# Refining a minibinder against FliT

The target is the flagellar protein FliT from Shewanella. Its binding site is mostly helical and mixes hydrophobic side chains with polar and charged ones.

Target sequence: MSESINAHAELQLVNKLVHETLSHLDTVVGNLDESEELASILQELINRRQELLLQWLPDTTQDDVTLLTEQQKLSLTFEQCVANVRQQYANELALRKSNTSKVNLYKTLDANR

Starting binder: MLKIIKKFEKFVKKLKKEIKKIKKAEGDDDDDRLEEIRIQLLKIQIEIVEFNIELIRLLYDKQ

The two are predicted to dock like this:
């Protein structure tokens, strides 16, 4: 009973931190040190979130099914946010390869002038 | 067994195959760090979806 109430409060905090970490990952794509650290923090937050949800499930009544369904939908939203962030890292890699090709082209053209 | 669970399981298999493709690619040190970040994000996606499958099964049992 009281463990379930404490798990709800911590779950709300963890959900907020997951959202903030995902937003921060969007802003640091070019910074590999920060990106690696934030990805590790995200992993830990998702692990903790899942532990909290498992603590909640044994105490769940029929009235709580709506709340768990909301957490289910939020989990899918988090997964989609991770997919979007992952696409940004793929785009960053492609951009770095494209910029290297452009610099080599300009060096070739300049030498021929 | 719910049709939704089979969809999620198929999606998880797809993500795991993508990790294997990335691990076979070679690049310089910065490219390798970027690829490792992509792999970690894929692993996080897999864990979220696998847990969602477990949650669906447990909610079904309570009905």
């Amino acid at each position: 009973m009281s463990e379930s109430i404490n798990a709800h409060a911590e779950l709300q905090l963890v959900n907020k931190l997951v959202h903030e970490t995902l937003s921060h990952l969007d802003t640091v794509v070019g910074n590999l040190d920060e990106s690696e650290e934030l990805a590790s923090i995200l992993q830990e937050l998702i692990n903790r979130r899942q532990e909290l949800l498992l603590q909640w499930l044994p105490d769940t009544t029929q009235d709580d099914v709506t709340l768990l369904t909301e957490q289910q939908k939020l989990s899918l939203t988090f997964e989609q946010c991770v997919a979007n962030v992952r696409q940004q890292y793929a785009n960053e890699l492609a951009l770095r390869k494209s910029n290297t090709s452009k610099v080599n082209l300009y060096k070739t053209l300049d030498a021929n002038r | 067994m719910l049709k939704i669970i089979k969809k999620f399981e198929k999606f998880v298999k797809k993500l795991k195959k993508e990790i294997k493709k990335i691990k076979k690619a070679e690049g310089d040190d910065d490219d390798d760090r970027l690829e490792e970040i992509r792999i970690q994000l894929l692993k996080i996606q897999i864990e979220i979806v696998e847990f969602n499958i477990e949650l669906i099964r447990l909610l079904y049992d309570k009905q």

The 63-residue binder has two helices and meets the target mainly through the second. All structures and binding outcomes here are computed, not measured. Each candidate is compared with the reference, the best design so far, and its substitutions carry forward only if it becomes the new reference.

## 1. R33H, F51S, I56L

The predicted affinity conferred by R33H, F51S and I56L trails that of the starting reference. The binder adopts a different pose. F51 lay against target Q50, L53 and L54, whereas S51 hydrogen-bonds to target R86. H33 loses the arginine's salt bridges, and L56 lands on target A39 and Q43. Removing the aromatic ring may release a hydrophobic anchor.

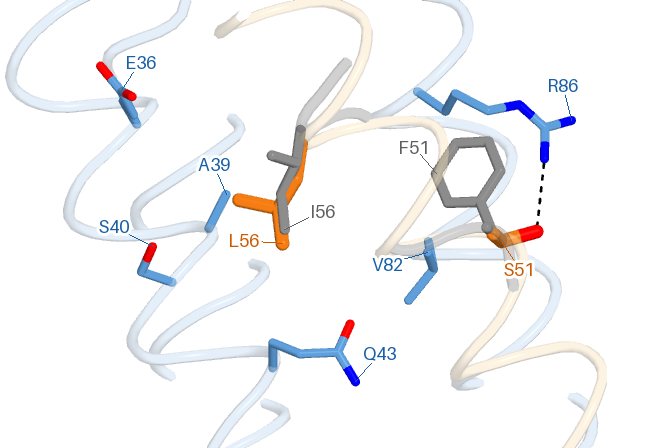
F51S and I56L, with the old binder laid onto the new pose, old side chains in gray, new ones in orange and target residues including A39, Q43, V82 and R86 in blue. Each close-up shows one of several predicted models, with close polar atoms joined by dashes; the description keeps to bonds found in a majority of the models.

## 2. I37L, Q45D, F51L, L55P

Together, I37L, Q45D, F51L and L55P badly hurt predicted binding. Q45 hydrogen-bonded to target E79 and R86; D45 pairs with the arginine but brings negative charge close to the glutamate. The pose shifts, and L37, L51 and P55 lose target Y89, L54 and Q72, respectively. Proline probably also distorts the helix.

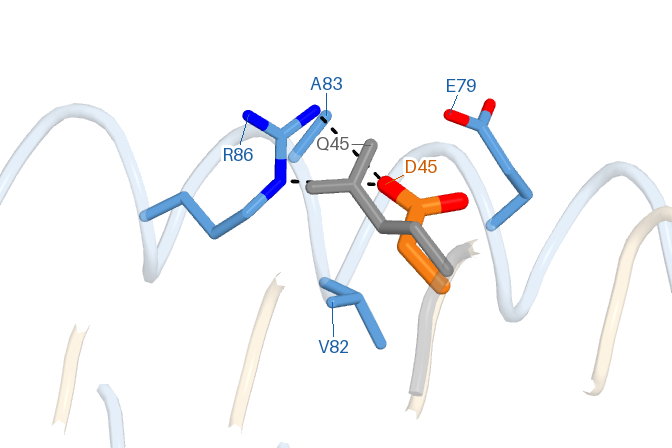
Q45D beside target E79, V82, A83 and R86.

## 3. R33I, L41F, Q45F

After R33I, L41F and Q45F, the modelled affinity is far lower. In the reference, binder L41 and Q45 both touch target V82, and two phenyl rings may crowd that spot. The candidate cannot be placed reliably, so no contacts support this guess.

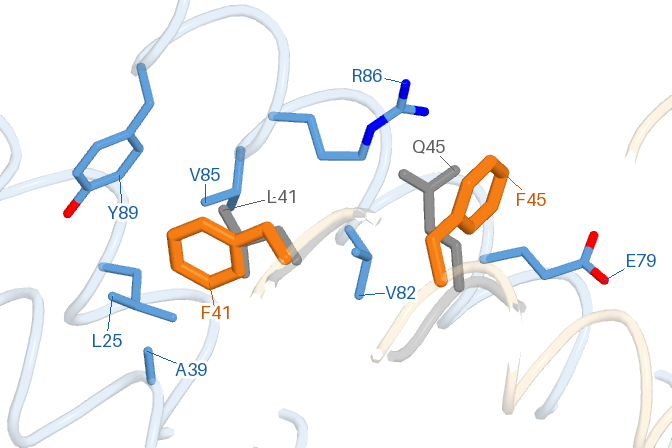
L41F and Q45F with target E79, V82, V85, R86 and Y89.

## 4. D30S, R33I, E35F, E47D

The computed affinity with D30S, R33I, E35F and E47D roughly equals that of the reference. I33 gives up salt bridges to target D33 and E36, while S30 and F35 make no lasting contact. The shorter D47 still hydrogen-bonds to target Q43. The lost salt bridges appear dispensable here.

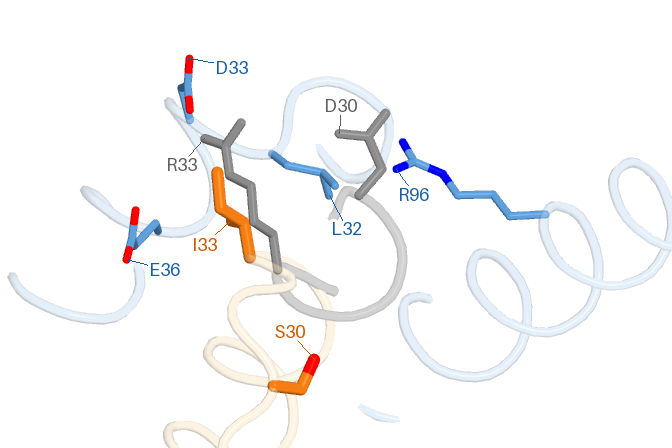
R33I and D30S with target L32, D33, E36 and R96.

## 5. E54D, I56Y, L59Y

The E54D, I56Y and L59Y substitutions are about neutral for predicted binding. Y56 rests on target Q72, which isoleucine only grazed, and Y59 trades target L68 for V65. Binder position 54 stays out of contact, and K62 loses its packing against target T60. The larger rings seem merely to redistribute contact.

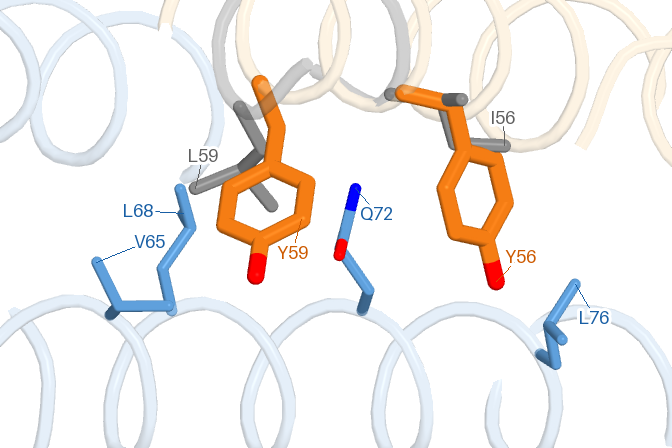
L59Y and I56Y near target V65, L68, Q72 and L76.

## 6. Q45L, F51I, N52M, L58Y

After Q45L, F51I, N52M and L58Y, the predicted affinity is higher, and this candidate becomes the reference. L45 gives up the glutamine's hydrogen bonds but stays against target E79 and V82, and I51 keeps the phenylalanine's partners. Binder position 52 moves from target Q72 to S75 and L76, while Y58 covers target P58 as well as L57. Broader nonpolar packing plausibly outweighs the lost hydrogen bonds, though no single substitution can be credited.

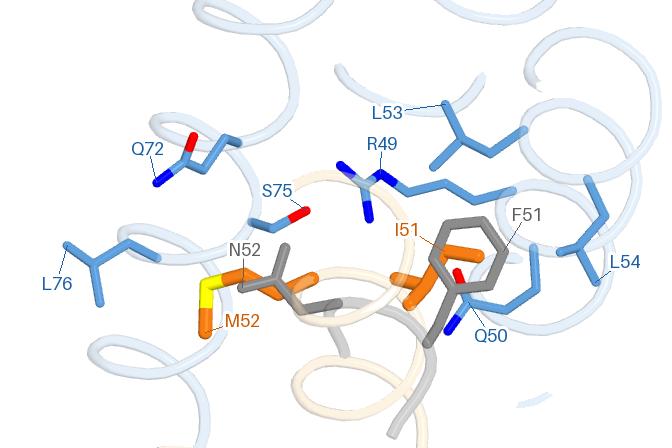
F51I and N52M among target Q50, L53, L54, S75 and L76.

## 7. L42Y, E47K, L59I

The modelled affinity conferred by L42Y, E47K and L59I exceeds that of the reference, so all three carry forward. Binder Y42 keeps its contact with target R86 and adds a hydrogen bond that a leucine side chain cannot make. K47 leaves target Q43 to lie along I46 and N47 and hydrogen-bond to Q50. I59 retains target L68. Side chains that both pack and hydrogen-bond may suit these polar surroundings, even though binder E18 loses its salt bridge to target R86.

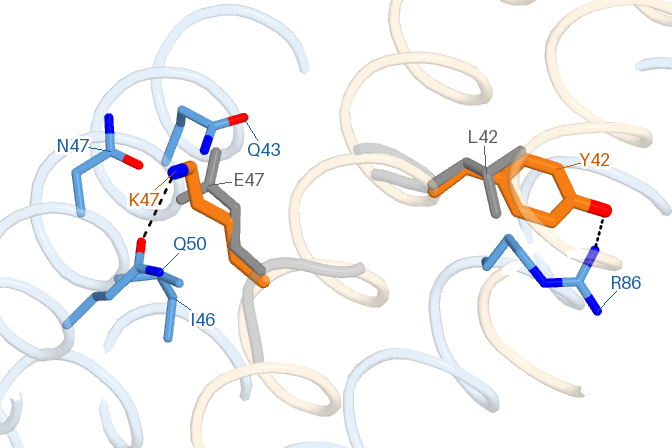
E47K and L42Y with target Q43, I46, N47, Q50 and R86.

## 8. L34A, E35K, I51D, K62L

The combination of L34A, E35K, I51D and K62L is roughly neutral for computed binding. The pose, however, looks reversed end to end. L62 takes over the patch around target L32, Y89 and L93 that binder L34 occupied, while A34 moves to target Q62. D51 forms a salt bridge with target R86, and K35 is left without a partner. A similar outcome can thus conceal a very different interface.

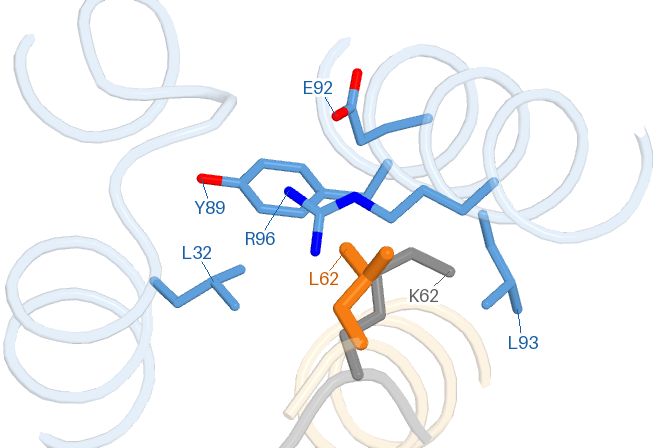
K62L by target L32, Y89, E92, L93 and R96, with the old binder laid onto the new pose.

## 9. R33G, K47E, K62L

After R33G, K47E and K62L, the expected affinity is lower. The pose changes again, with L62 settling by target Y89 and L93 in place of the lysine's hydrogen bonds to target T60. G33 has no stable contact, and E47 sits near the like-charged target E79. That repulsion and glycine's low helix propensity could both contribute.

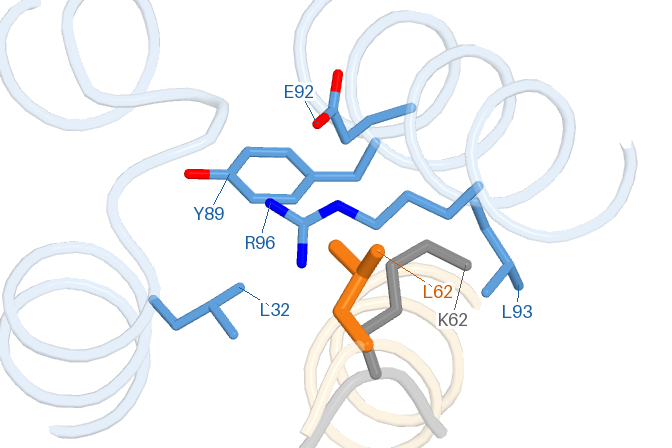
K62L with target L32, Y89, L93 and R96, the old binder overlaid on the new pose.

## 10. D31N, E35K, R38L, L41I

The predicted affinity with D31N, E35K, R38L and L41I exceeds that of the reference, which this candidate replaces. Binder R38 held a positive charge close to target R86. L38 instead packs against that arginine while keeping target Y89 and A90. I41 retains target V85, R86 and Y89, and N31 and K35 touch target L93, although the salt bridge from binder position 35 to target K97 is gone. Relief of charge repulsion is a reasonable explanation, but R38L is not tested alone.

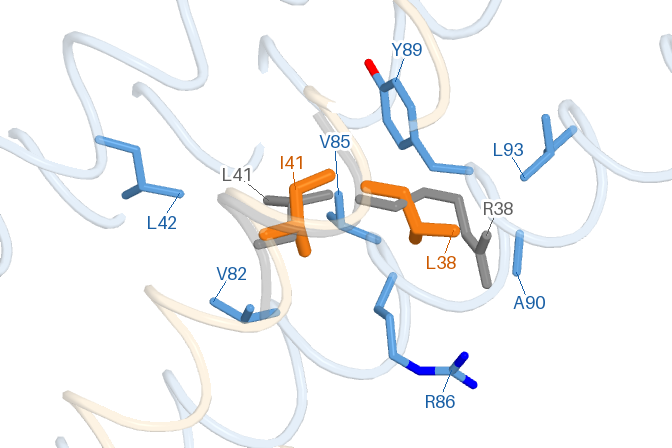
L41I and R38L beside target V85, R86, Y89 and A90.

## 11. D28N, L34I, I44D

The D28N, L34I and I44D substitutions are about neutral for modelled binding. The binder takes another pose, with I34 on target L68, away from the leucine's patch. I44 lay against target L42, Q43 and V82, but neither D44 nor N28 makes steady contact. Aspartate is probably hard to bury at that spot; the contacts do not explain why the prediction holds up.

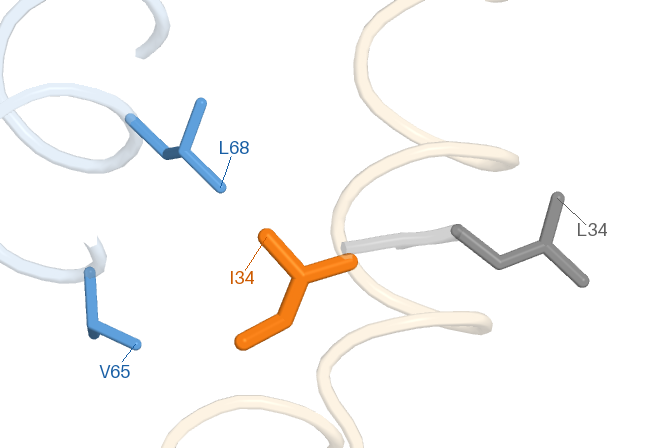
L34I near target V65 and L68, with the old binder laid onto the new pose.

## 12. N31Q, L45A, K47H, L55P

After N31Q, L45A, K47H and L55P, the computed affinity is lower. A45 only brushes target E79 and V82, where leucine packed, and P55 exchanges target L53, Q71 and Q72 for L57. Q31 gains a hydrogen bond to target T100, and H47 bonds to target Q43, N47 and Q50. These polar gains apparently cannot offset thinner packing and a proline within the helix.

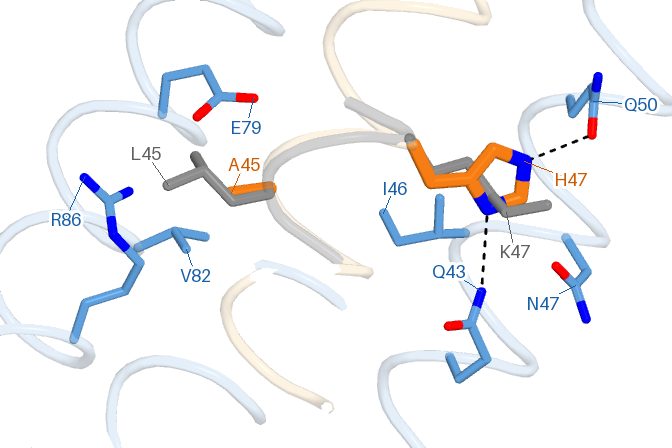
K47H and L45A with target Q43, N47, Q50, E79 and V82.

## 13. R33M, I44V, L55W

The predicted affinity conferred by R33M, I44V and L55W falls far below that of the reference. Yet W55 adds target L57 and L68 to the leucine's partners, and V44 adds target I46. M33 loses the salt bridges, and binder K47, M52 and I56 each give up some contact. The bulky indole may strain the fit, but the contacts do not clearly explain so large a drop.

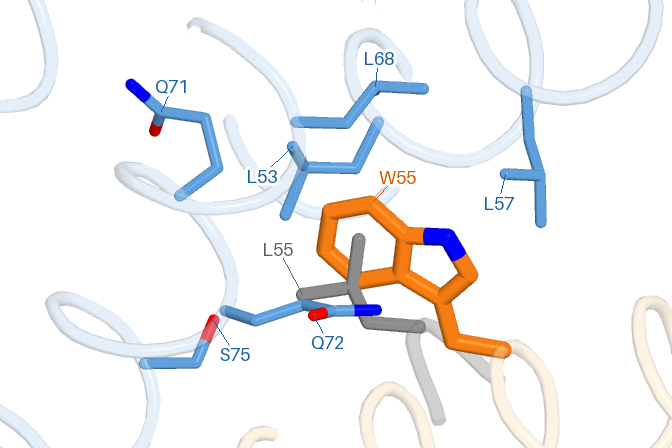
L55W among target L53, L57, L68, Q71 and Q72.

## 14. R33K, L34T, I37V, Y42W

Combining R33K, L34T, I37V and Y42W greatly hurts modelled binding. T34 lets go of target L32, Y89 and R96, and V37 also loses target L32. W42 lacks the tyrosine's hydrogen bond to target R86, while K33 keeps the salt bridge to target D33 but not E36. The smaller side chains likely leave the hydrophobic patch around target L32 underfilled.

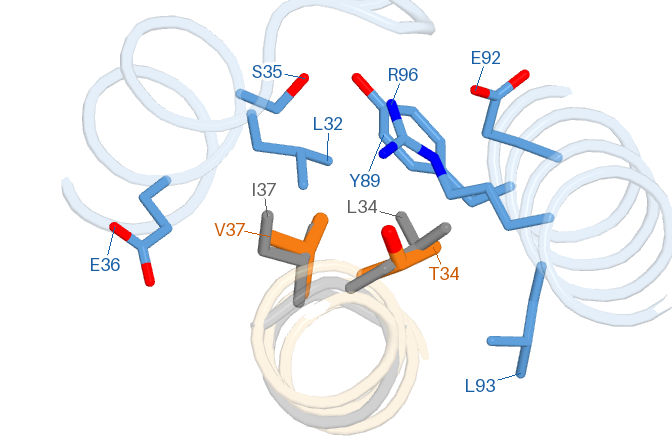
L34T and I37V with target L32, S35, E36, Y89 and L93.

## 15. R33P, M52E, I56V

After R33P, M52E and I56V, the expected affinity is about the same. E52 hydrogen-bonds to the backbone of target L76 but approaches the like-charged target E79, effects that may cancel. V56 only skims target Q72. P33 keeps target L32 without the salt bridges; proline is probably tolerated because it sits at the start of the helix, where its missing amide hydrogen matters little.

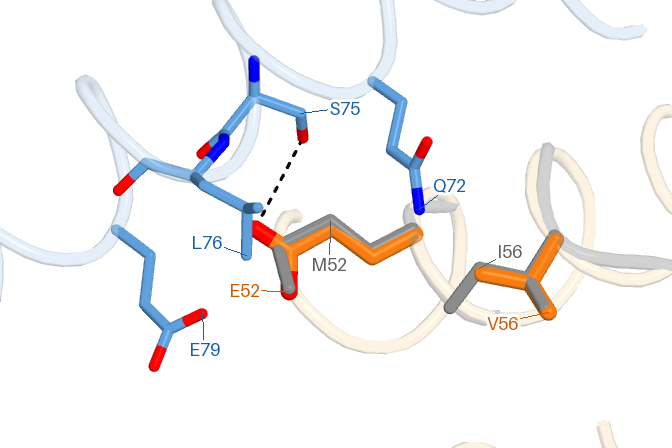
M52E and I56V beside target Q72, S75, L76 and E79.

## 16. N31D, R33K, I44T, L55T

The computed affinity with N31D, R33K, I44T and L55T trails that of the reference. D31 and K33 preserve their predecessors' partners. T44 loses target Q43 and V82 while gaining I46, and T55 keeps only target Q72. The binder's hold on the target loop at T60 and T61 also loosens. Threonine may be too small and polar for these positions.

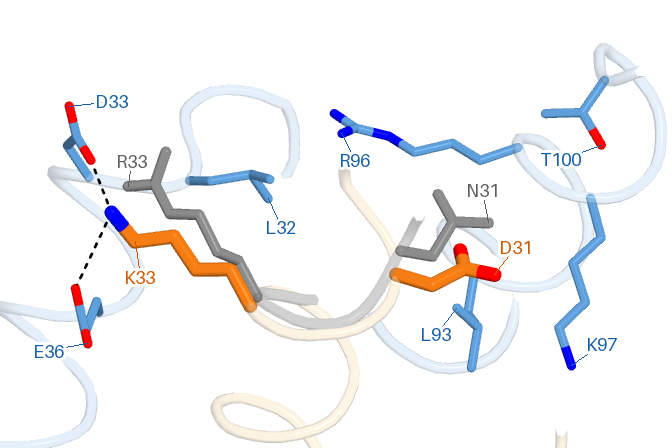
R33K and N31D near target L32, D33, E36 and L93.

## The final design and what FliT favors

Candidate 10 is the overall best and is predicted to bind far better than the start. It combines the substitutions of candidates 6, 7 and 10.

Final binder: MLKIIKKFEKFVKKLKKEIKKIKKAEGDDDNDRLKEILIQIYKILIKIVEIMIELIRYIYDKQ

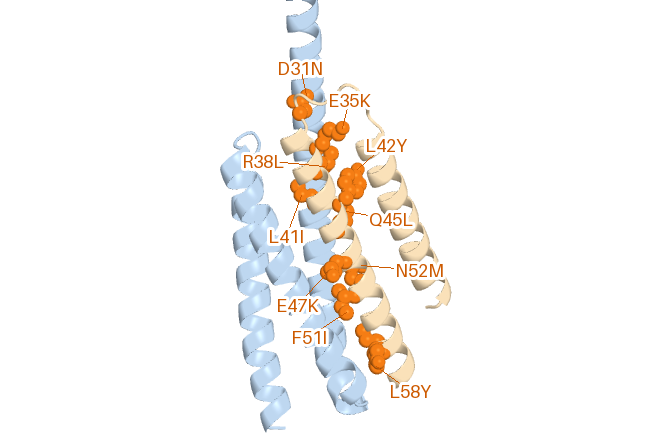
The final complex, with the target in pale blue, the binder in pale orange and side chains that differ from the start as orange spheres.

The predictions favor a continuous, mostly aliphatic stripe along the binder's second helix. Binder L34 and I37 cover target L32 and Y89, while L38 and I41 lie on target R86 and Y89. Binder I44, L45 and I48 surround target V82, and I51 and L55 meet target L53. M52 and Y58 extend the packing to target L76 and P58.

Beside this stripe, the predictions favor side chains that both pack and hydrogen-bond: Y42 at target R86, K47 at target N47 and K62 at target T60. Binder positions 33, 56 and 59 appear more tolerant.

Because substitutions come in groups, the cautions are inferences. Binder position 55 seems to prefer leucine, since every candidate with proline, tryptophan or threonine there does worse. The predictions also argue against shrinking L34 and I37 together, placing alanine, aspartate or phenylalanine at 45, and keeping a positive charge at 38. To preserve this pose, they favor retaining K62, a hydrophobic residue at 51 and an uncharged one at 44.